Mutating a minibinder against a Flavobacteriaceae antibiotic biosynthesis monooxygenase

The site on this antibiotic biosynthesis monooxygenase from Flavobacteriaceae posed a problem of mixed chemistry. Its helices and loops put nonpolar side chains among charged and polar groups, so a binder had to cover the former without depriving the latter of water or hydrogen-bond partners.

Target sequence: MIQRIWHGYTAPENAEAYETLLKEDIMPGIANKQIPGYLGMQILRRVSEENQGEIEFITIMNFSKLEDIKGFVGKNYAMANLPEKAVKLMKRYDTQSQHYDIRDQQEY

Starting binder, 94 residues: HLLPGNFSPEALQMIENPEAQADRIREYVEQGEVEEVLSLLEQLEEVSEDLYAFFRKFLAYAVAKVYGVADPDSADFNANELVDELEEAAEAAQ

Folding the sequences together gives this model.
């Protein structure tokens, strides 16, 4: 199982709008495409008690195999794929996503 | 950041001020100059993968809007696939 991981950073005033966009539009919109080998998404927001001038978000997409990711975003699969309305909320963001093979997972 | 000596004036502007030049991508597309943008992207790829990826996205947004072929605000918008198709068409036109 391969994870596709991406980092984006909003100004604090855009964080709630971006989180809502992810939960209510992007995540269900991607699920509705029924992409072969797509297994789901986790949306992370960095826990911080400090005003840092930016709020970090991570998306973790799970796919059965790397070939399914190439089917989703094409041959240049490392390039980040964002809708324009998401880019408009970003202060900065990764232009590329990282891909990881899950080697182990345990629950306690 | 030092400027490379082999770049067109347009590519130099994209290197120096990428966010201001992102808005101009739509102007190129409206004028039918998609192949000119693709040529600029090739120059940028030699300098920075990040600049290449940045402007590739804005080309896809502009083409989607100007030609009405996709909704760039859609969660399922595939910018990479759209640009791959444009590159293939430009190669076939030679």

Binding was never measured; all structures and outcomes here were computed by prediction. A script chose the mutations, and each step was compared with the template, meaning the best design up to that point. The starting binder served as the initial template and could not be placed on the target with confidence.

Step 1 was E81->D, and predicted affinity declined from the template. This shortened an acidic side chain in binder helix 5. Neither version docked reliably, so no contact could account for the difference, and the mutation was dropped.

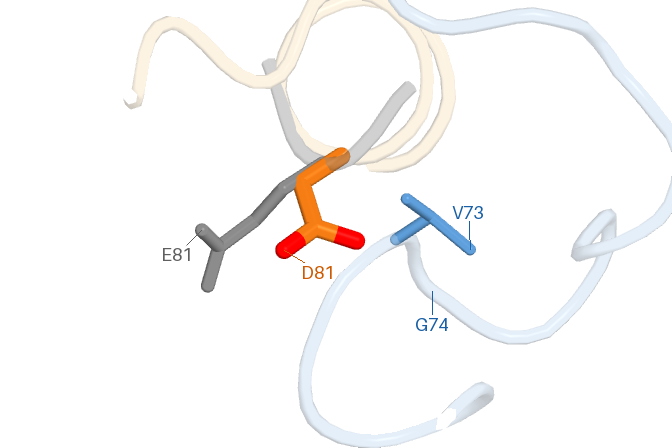
E81->D with target V73 and G74, showing the old side chain in gray, the new one in orange and target residues in blue. In every panel, a dashed line is a polar contact in that particular model; the discussion ignores those that don't recur across predictions.

In step 2, Y61->K was predicted to be unfavorable for binding. A flexible cation replaced an aromatic ring in binder helix 4. The placement was uncertain before and after, leaving the cause open, and Y61 stayed.

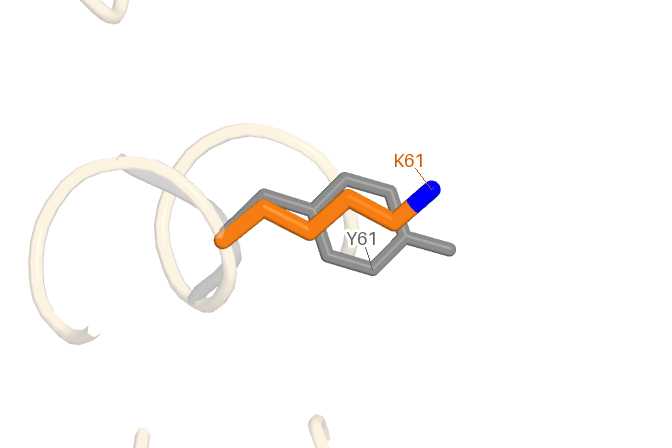
Y61->K, with the old binder laid onto the new pose and no target residue near enough to draw.

Step 3 tested Y61->N, with a predicted loss of affinity. Again there was no dependable pose. Since both a charged and a neutral polar replacement fared worse, the ring may have been useful, and the template kept it.

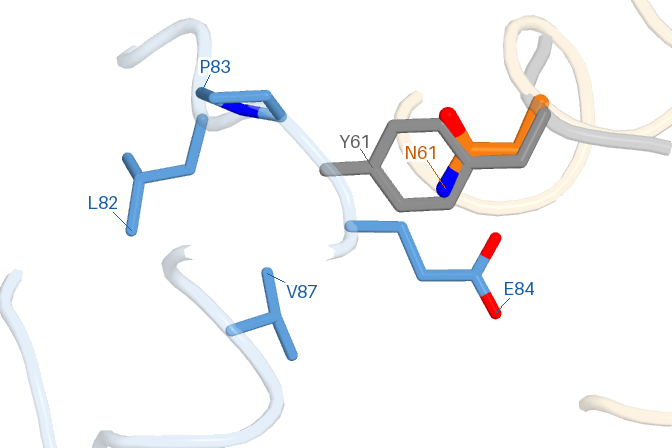
Y61->N with target L82, P83, E84 and V87.

Step 4, A53->F, gave a large predicted improvement over the template. The binder now took up a confident pose, with F53 of helix 4 resting against target M79 and Q96. A phenyl ring offers much more nonpolar surface than a methyl group and pairs well with methionine, so it probably supplied an anchor. This design became the template.

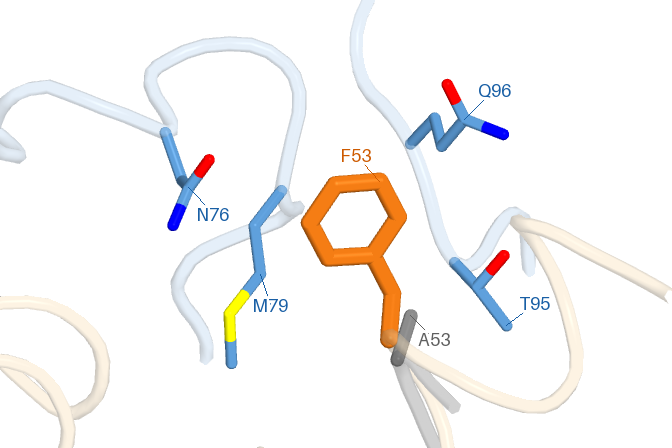
A53->F with target N76, M79, T95 and Q96.

In step 5, R56->I + K65->T was modelled as strongly unfavorable for binding. In the template, these helix 4 residues reached different parts of the target: R56 lay against M79, and K65 formed a salt bridge with E84. The shorter, uncharged replacements left no reliable pose. Lost reach, lost charge or the poorer helix propensity of beta-branched residues could have contributed, but the mutations could not be judged separately. Both were discarded.

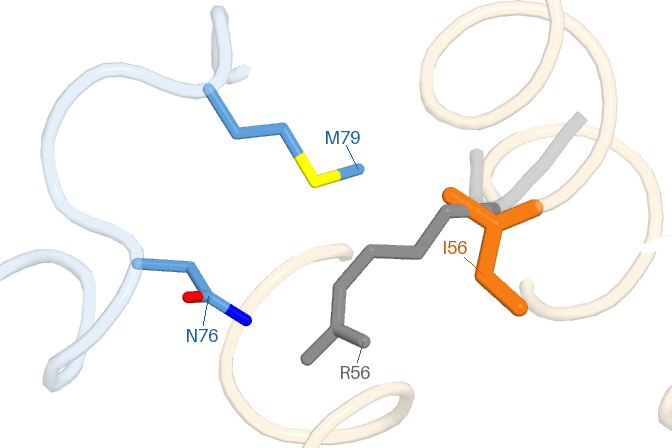
R56->I with target N76 and M79.

For step 6, D73->E + N80->E, the predicted outcome was a large loss of affinity. Binder loop residue D73 had touched target K85 and hydrogen-bonded to its backbone, despite sitting near the like charge of target E84. N80, in binder helix 5, had bonded to the backbone of target V73 and N76 and leaned on N76 and M79. The double mutant no longer docked with confidence. Backbone bonds demand precise geometry, and glutamate is longer than either original and lacks asparagine's side-chain donor, so either change might have been responsible. The template was unchanged.

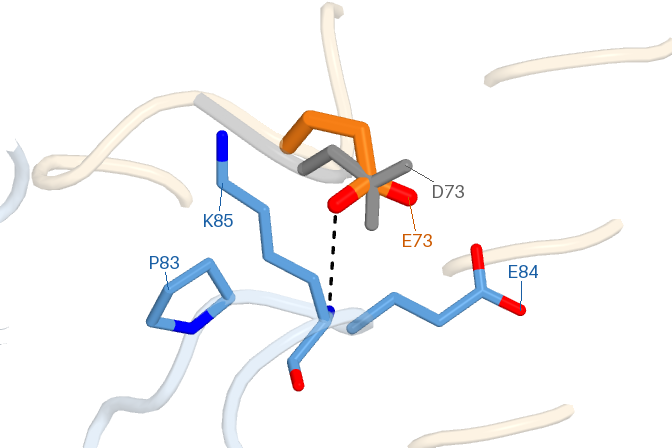
D73->E with target P83, E84 and K85.

Step 7, K57->M, raised predicted affinity far above the template. K57, in binder helix 4, had contacted target V87 and Y93 and hydrogen-bonded to the latter. M57 instead settled against target M79 and L82, while binder E49 gained a hydrogen bond to target Q96. Methionine keeps much of lysine's reach without a charge that is costly to bury, which probably suited these nonpolar neighbors. M57 joined F53 in the template.

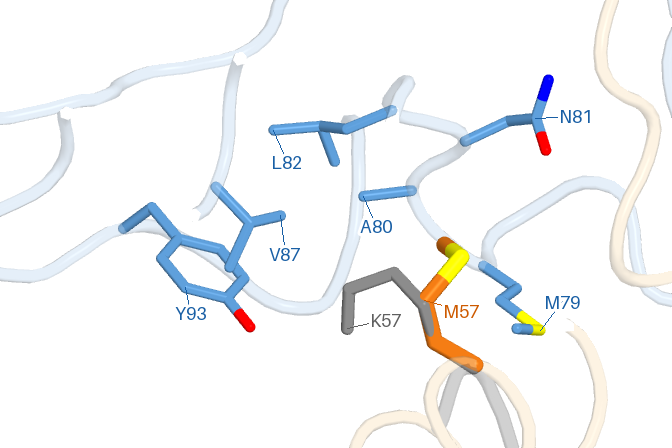
K57->M with target M79, A80, N81, L82, V87 and Y93.

In step 8, Y52->F + D76->E was roughly neutral for predicted binding. Y52, in binder helix 4, had only grazed target N76, and F52 made no lasting contact. In the binder loop, E76 lay against target K33 as D76 had, and added a hydrogen bond to it through its own backbone. Binder E49, however, lost its hydrogen bond and packing with target Q96. The changes may have been minor or may have cancelled, and neither was kept.

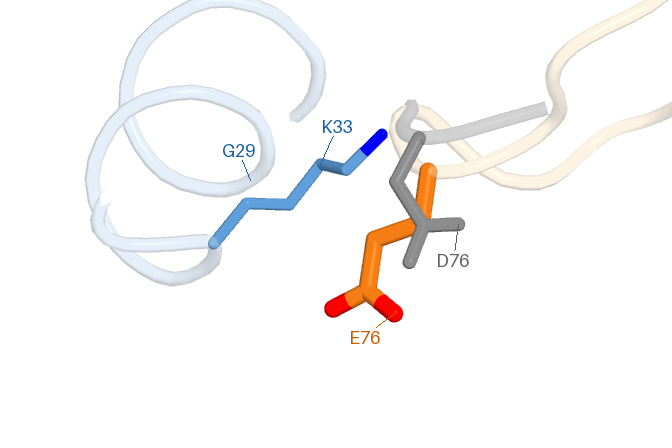
D76->E with target G29 and K33.

Step 9 introduced F77->N, and the prediction was a large loss of affinity. The backbone of binder loop residue F77 had hydrogen-bonded to target N81, but the mutant had no trustworthy pose. Asparagine could in principle make the same backbone bond, so that contact alone did not explain the result. The ring may have held the loop in shape, and F77 was retained.

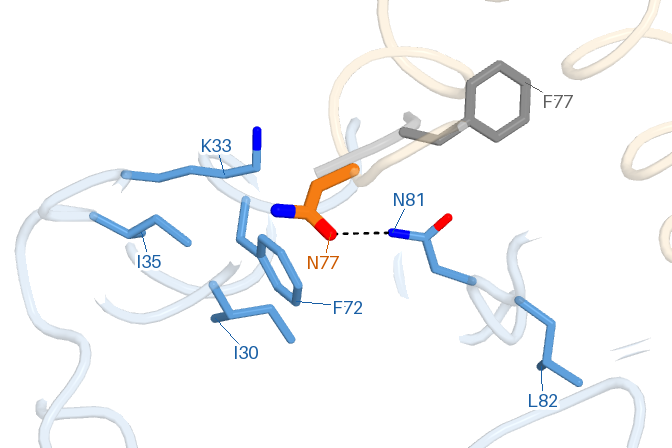
F77->N with target I30, K33, I35, F72, N81 and L82.

Step 10, D50->Y, brought a steep decline in computed affinity. From binder helix 4, D50 had hydrogen-bonded to target T95 and Q96, whereas Y50 lay against target Y93. Binder F53 left target N76 and M79 for A80, Y93 and T95, and binder E49 stopped packing against target Q96. The bulky ring apparently cost both the polar bonds and the seating of the neighboring anchor. It was not adopted.

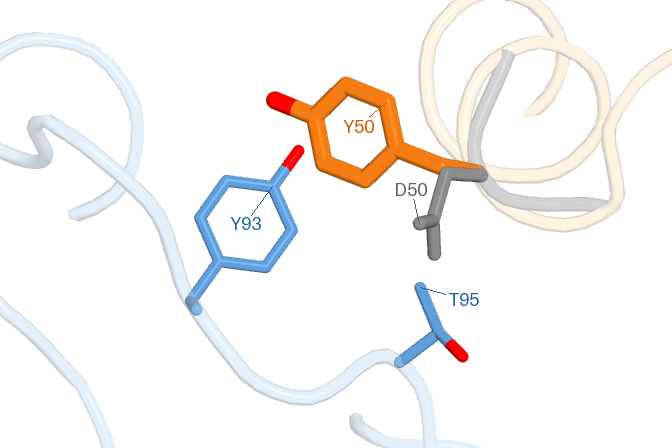
D50->Y with target Y93 and T95, the old binder laid onto the new pose.

In step 11, F53->K was predicted to be highly unfavorable for binding. F53 had covered target N76, M79 and Q96. K53 touched M79, T95 and Q96 and hydrogen-bonded to Q96, and binder D73 gained a backbone bond to target K85. Meanwhile, packing was lost between binder E49 and target Q96, and between binder N80 and target N76. The added hydrogen bonds did not compensate, probably because a thin, charged chain was a poor substitute for a broad nonpolar face. F53 stayed.

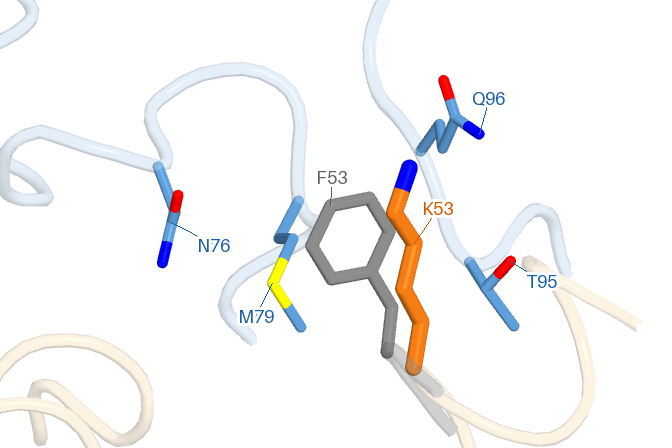
F53->K with target N76, M79, T95 and Q96.

For step 12, P72->T, the predicted outcome was essentially no change in affinity. Binder loop residue P72 had made a backbone-to-backbone hydrogen bond with target E84. T72 preserved it and added a side-chain bond to the same residue. Competition from water or the loss of proline's rigidity may have offset that addition. The template kept P72.

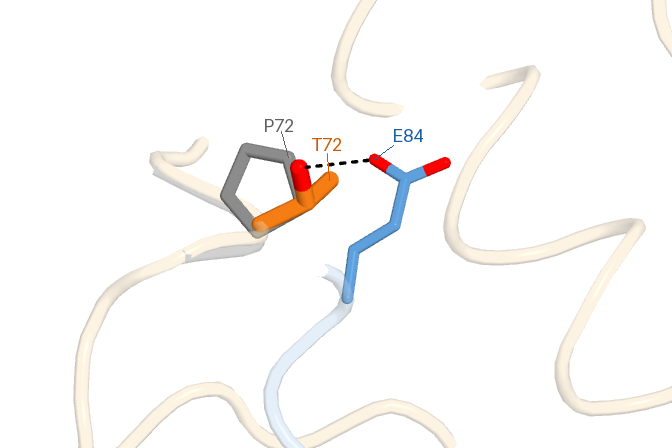
P72->T with target E84.

Step 13, A75->V, lowered predicted affinity relative to the template. Both residues sat in the binder loop against I26 and G29 of a target helix, but with valine, binder D76 lost its packing against target K33. Glycine lets a partner come very close to a helix, and the branched side chain may have pushed the loop outward. Alanine was retained.

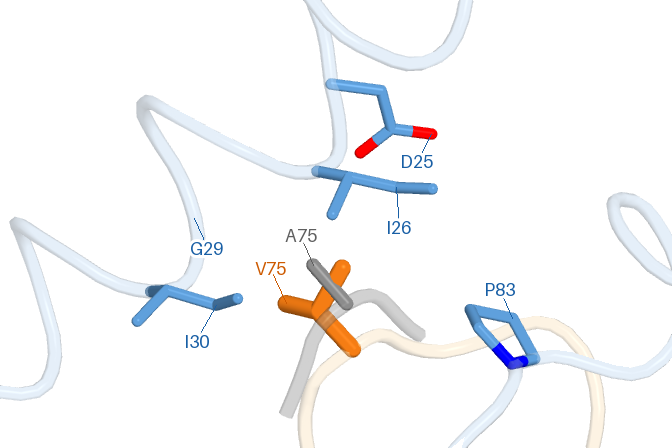
A75->V with target D25, I26, G29, I30 and P83.

In step 14, I15->E + F53->K was modelled as very unfavorable for binding. Position 15, in binder helix 1, had no persistent target contact in either form. K53 again touched target M79, T95 and Q96, giving up the ring's contact with N76. Binder F54 and F58 picked up target Y93 and V87, respectively, but binder E49 lost its hold on target Q96 and binder D50 its bond to target T95. F53->K alone had already caused a large drop, so it could account for this one, leaving the effect of I15->E unknown. Neither was kept.

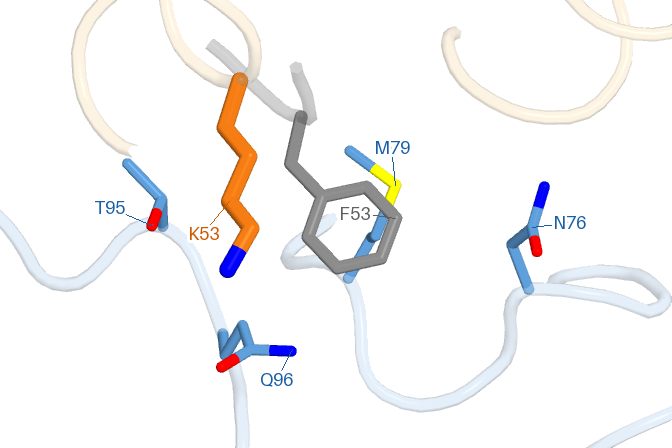
F53->K with target N76, M79, T95 and Q96.

Step 15 was F53->N, with a predicted loss of affinity. N53 hydrogen-bonded to target N76 and still touched M79, but no longer packed against Q96, and binder D50 also lost its bond to that glutamine. The decline was milder than with lysine, perhaps because asparagine brought no charge. With alanine, lysine and asparagine all trailing phenylalanine, the position appeared to need nonpolar bulk. The template stood.

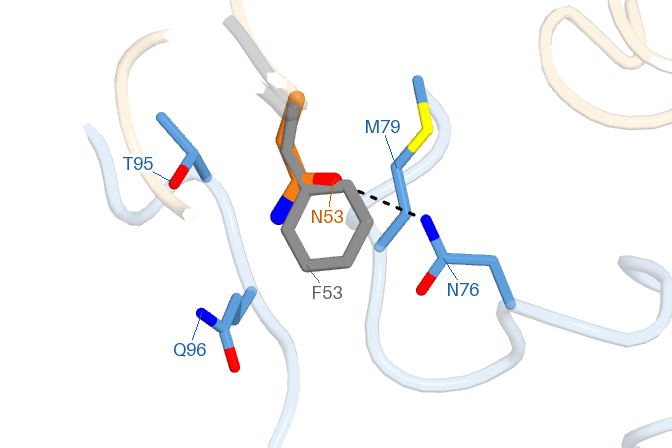
F53->N with target N76, M79, T95 and Q96.

Step 16, E49->Q + A79->I, improved predicted affinity over the template. In binder helix 4, E49 had hydrogen-bonded to and packed against target Q96, which Q49 merely brushed. In helix 5, I79 kept alanine's backbone bond to target N81 and added packing against target M79 and N81. Binder F53 gained contact with target A78, while binder N80 stopped packing against target N76 and M79. More nonpolar cover for the methionine was a plausible cause, although neither mutation was tested alone. Both were carried forward.

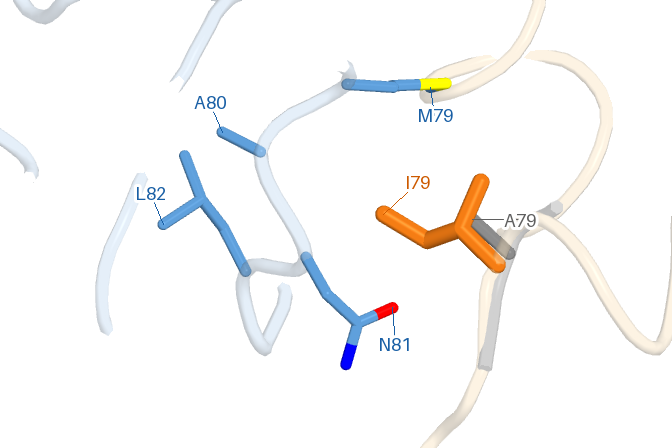
A79->I with target M79, A80, N81 and L82.

The best design overall carried E49->Q + A53->F + K57->M + A79->I. It had a confidently modelled interface and was predicted to bind far better than the starting binder.

Final sequence: HLLPGNFSPEALQMIENPEAQADRIREYVEQGEVEEVLSLLEQLEEVSQDLYFFFRMFLAYAVAKVYGVADPDSADFNINELVDELEEAAEAAQ

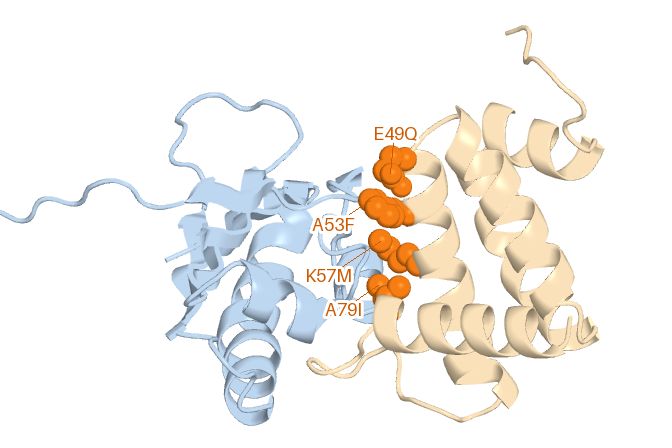
The whole final complex, with the target in pale blue, the binder in pale orange and side chains that differ from the start as orange spheres.

The predictions favored nonpolar cover for the target surface around M79 and L82. The clearest evidence was for an aromatic ring at binder position 53 and a flexible, uncharged side chain at 57, where methionine ended up against target L82 and Y93. Binder R56 and I79 also lay against target M79, though their individual contributions were not isolated.

Around that center, the predictions favored a short hydrogen-bond acceptor at binder position 50 for target T95 and Q96, tyrosine at 61 along target L82 to E84, a small residue at 75 against target I26 and G29, and phenylalanine at 77. Keeping binder K65 for its salt bridge to target E84, and binder D73 and N80 for their bonds to the target backbone, was supported only by paired mutations. The changes to avoid were polar or charged replacements at binder positions 53 and 61, lysine at 57, asparagine at 77, and added bulk at 50 or 75. An extra hydrogen bond was not in itself enough to improve predicted binding.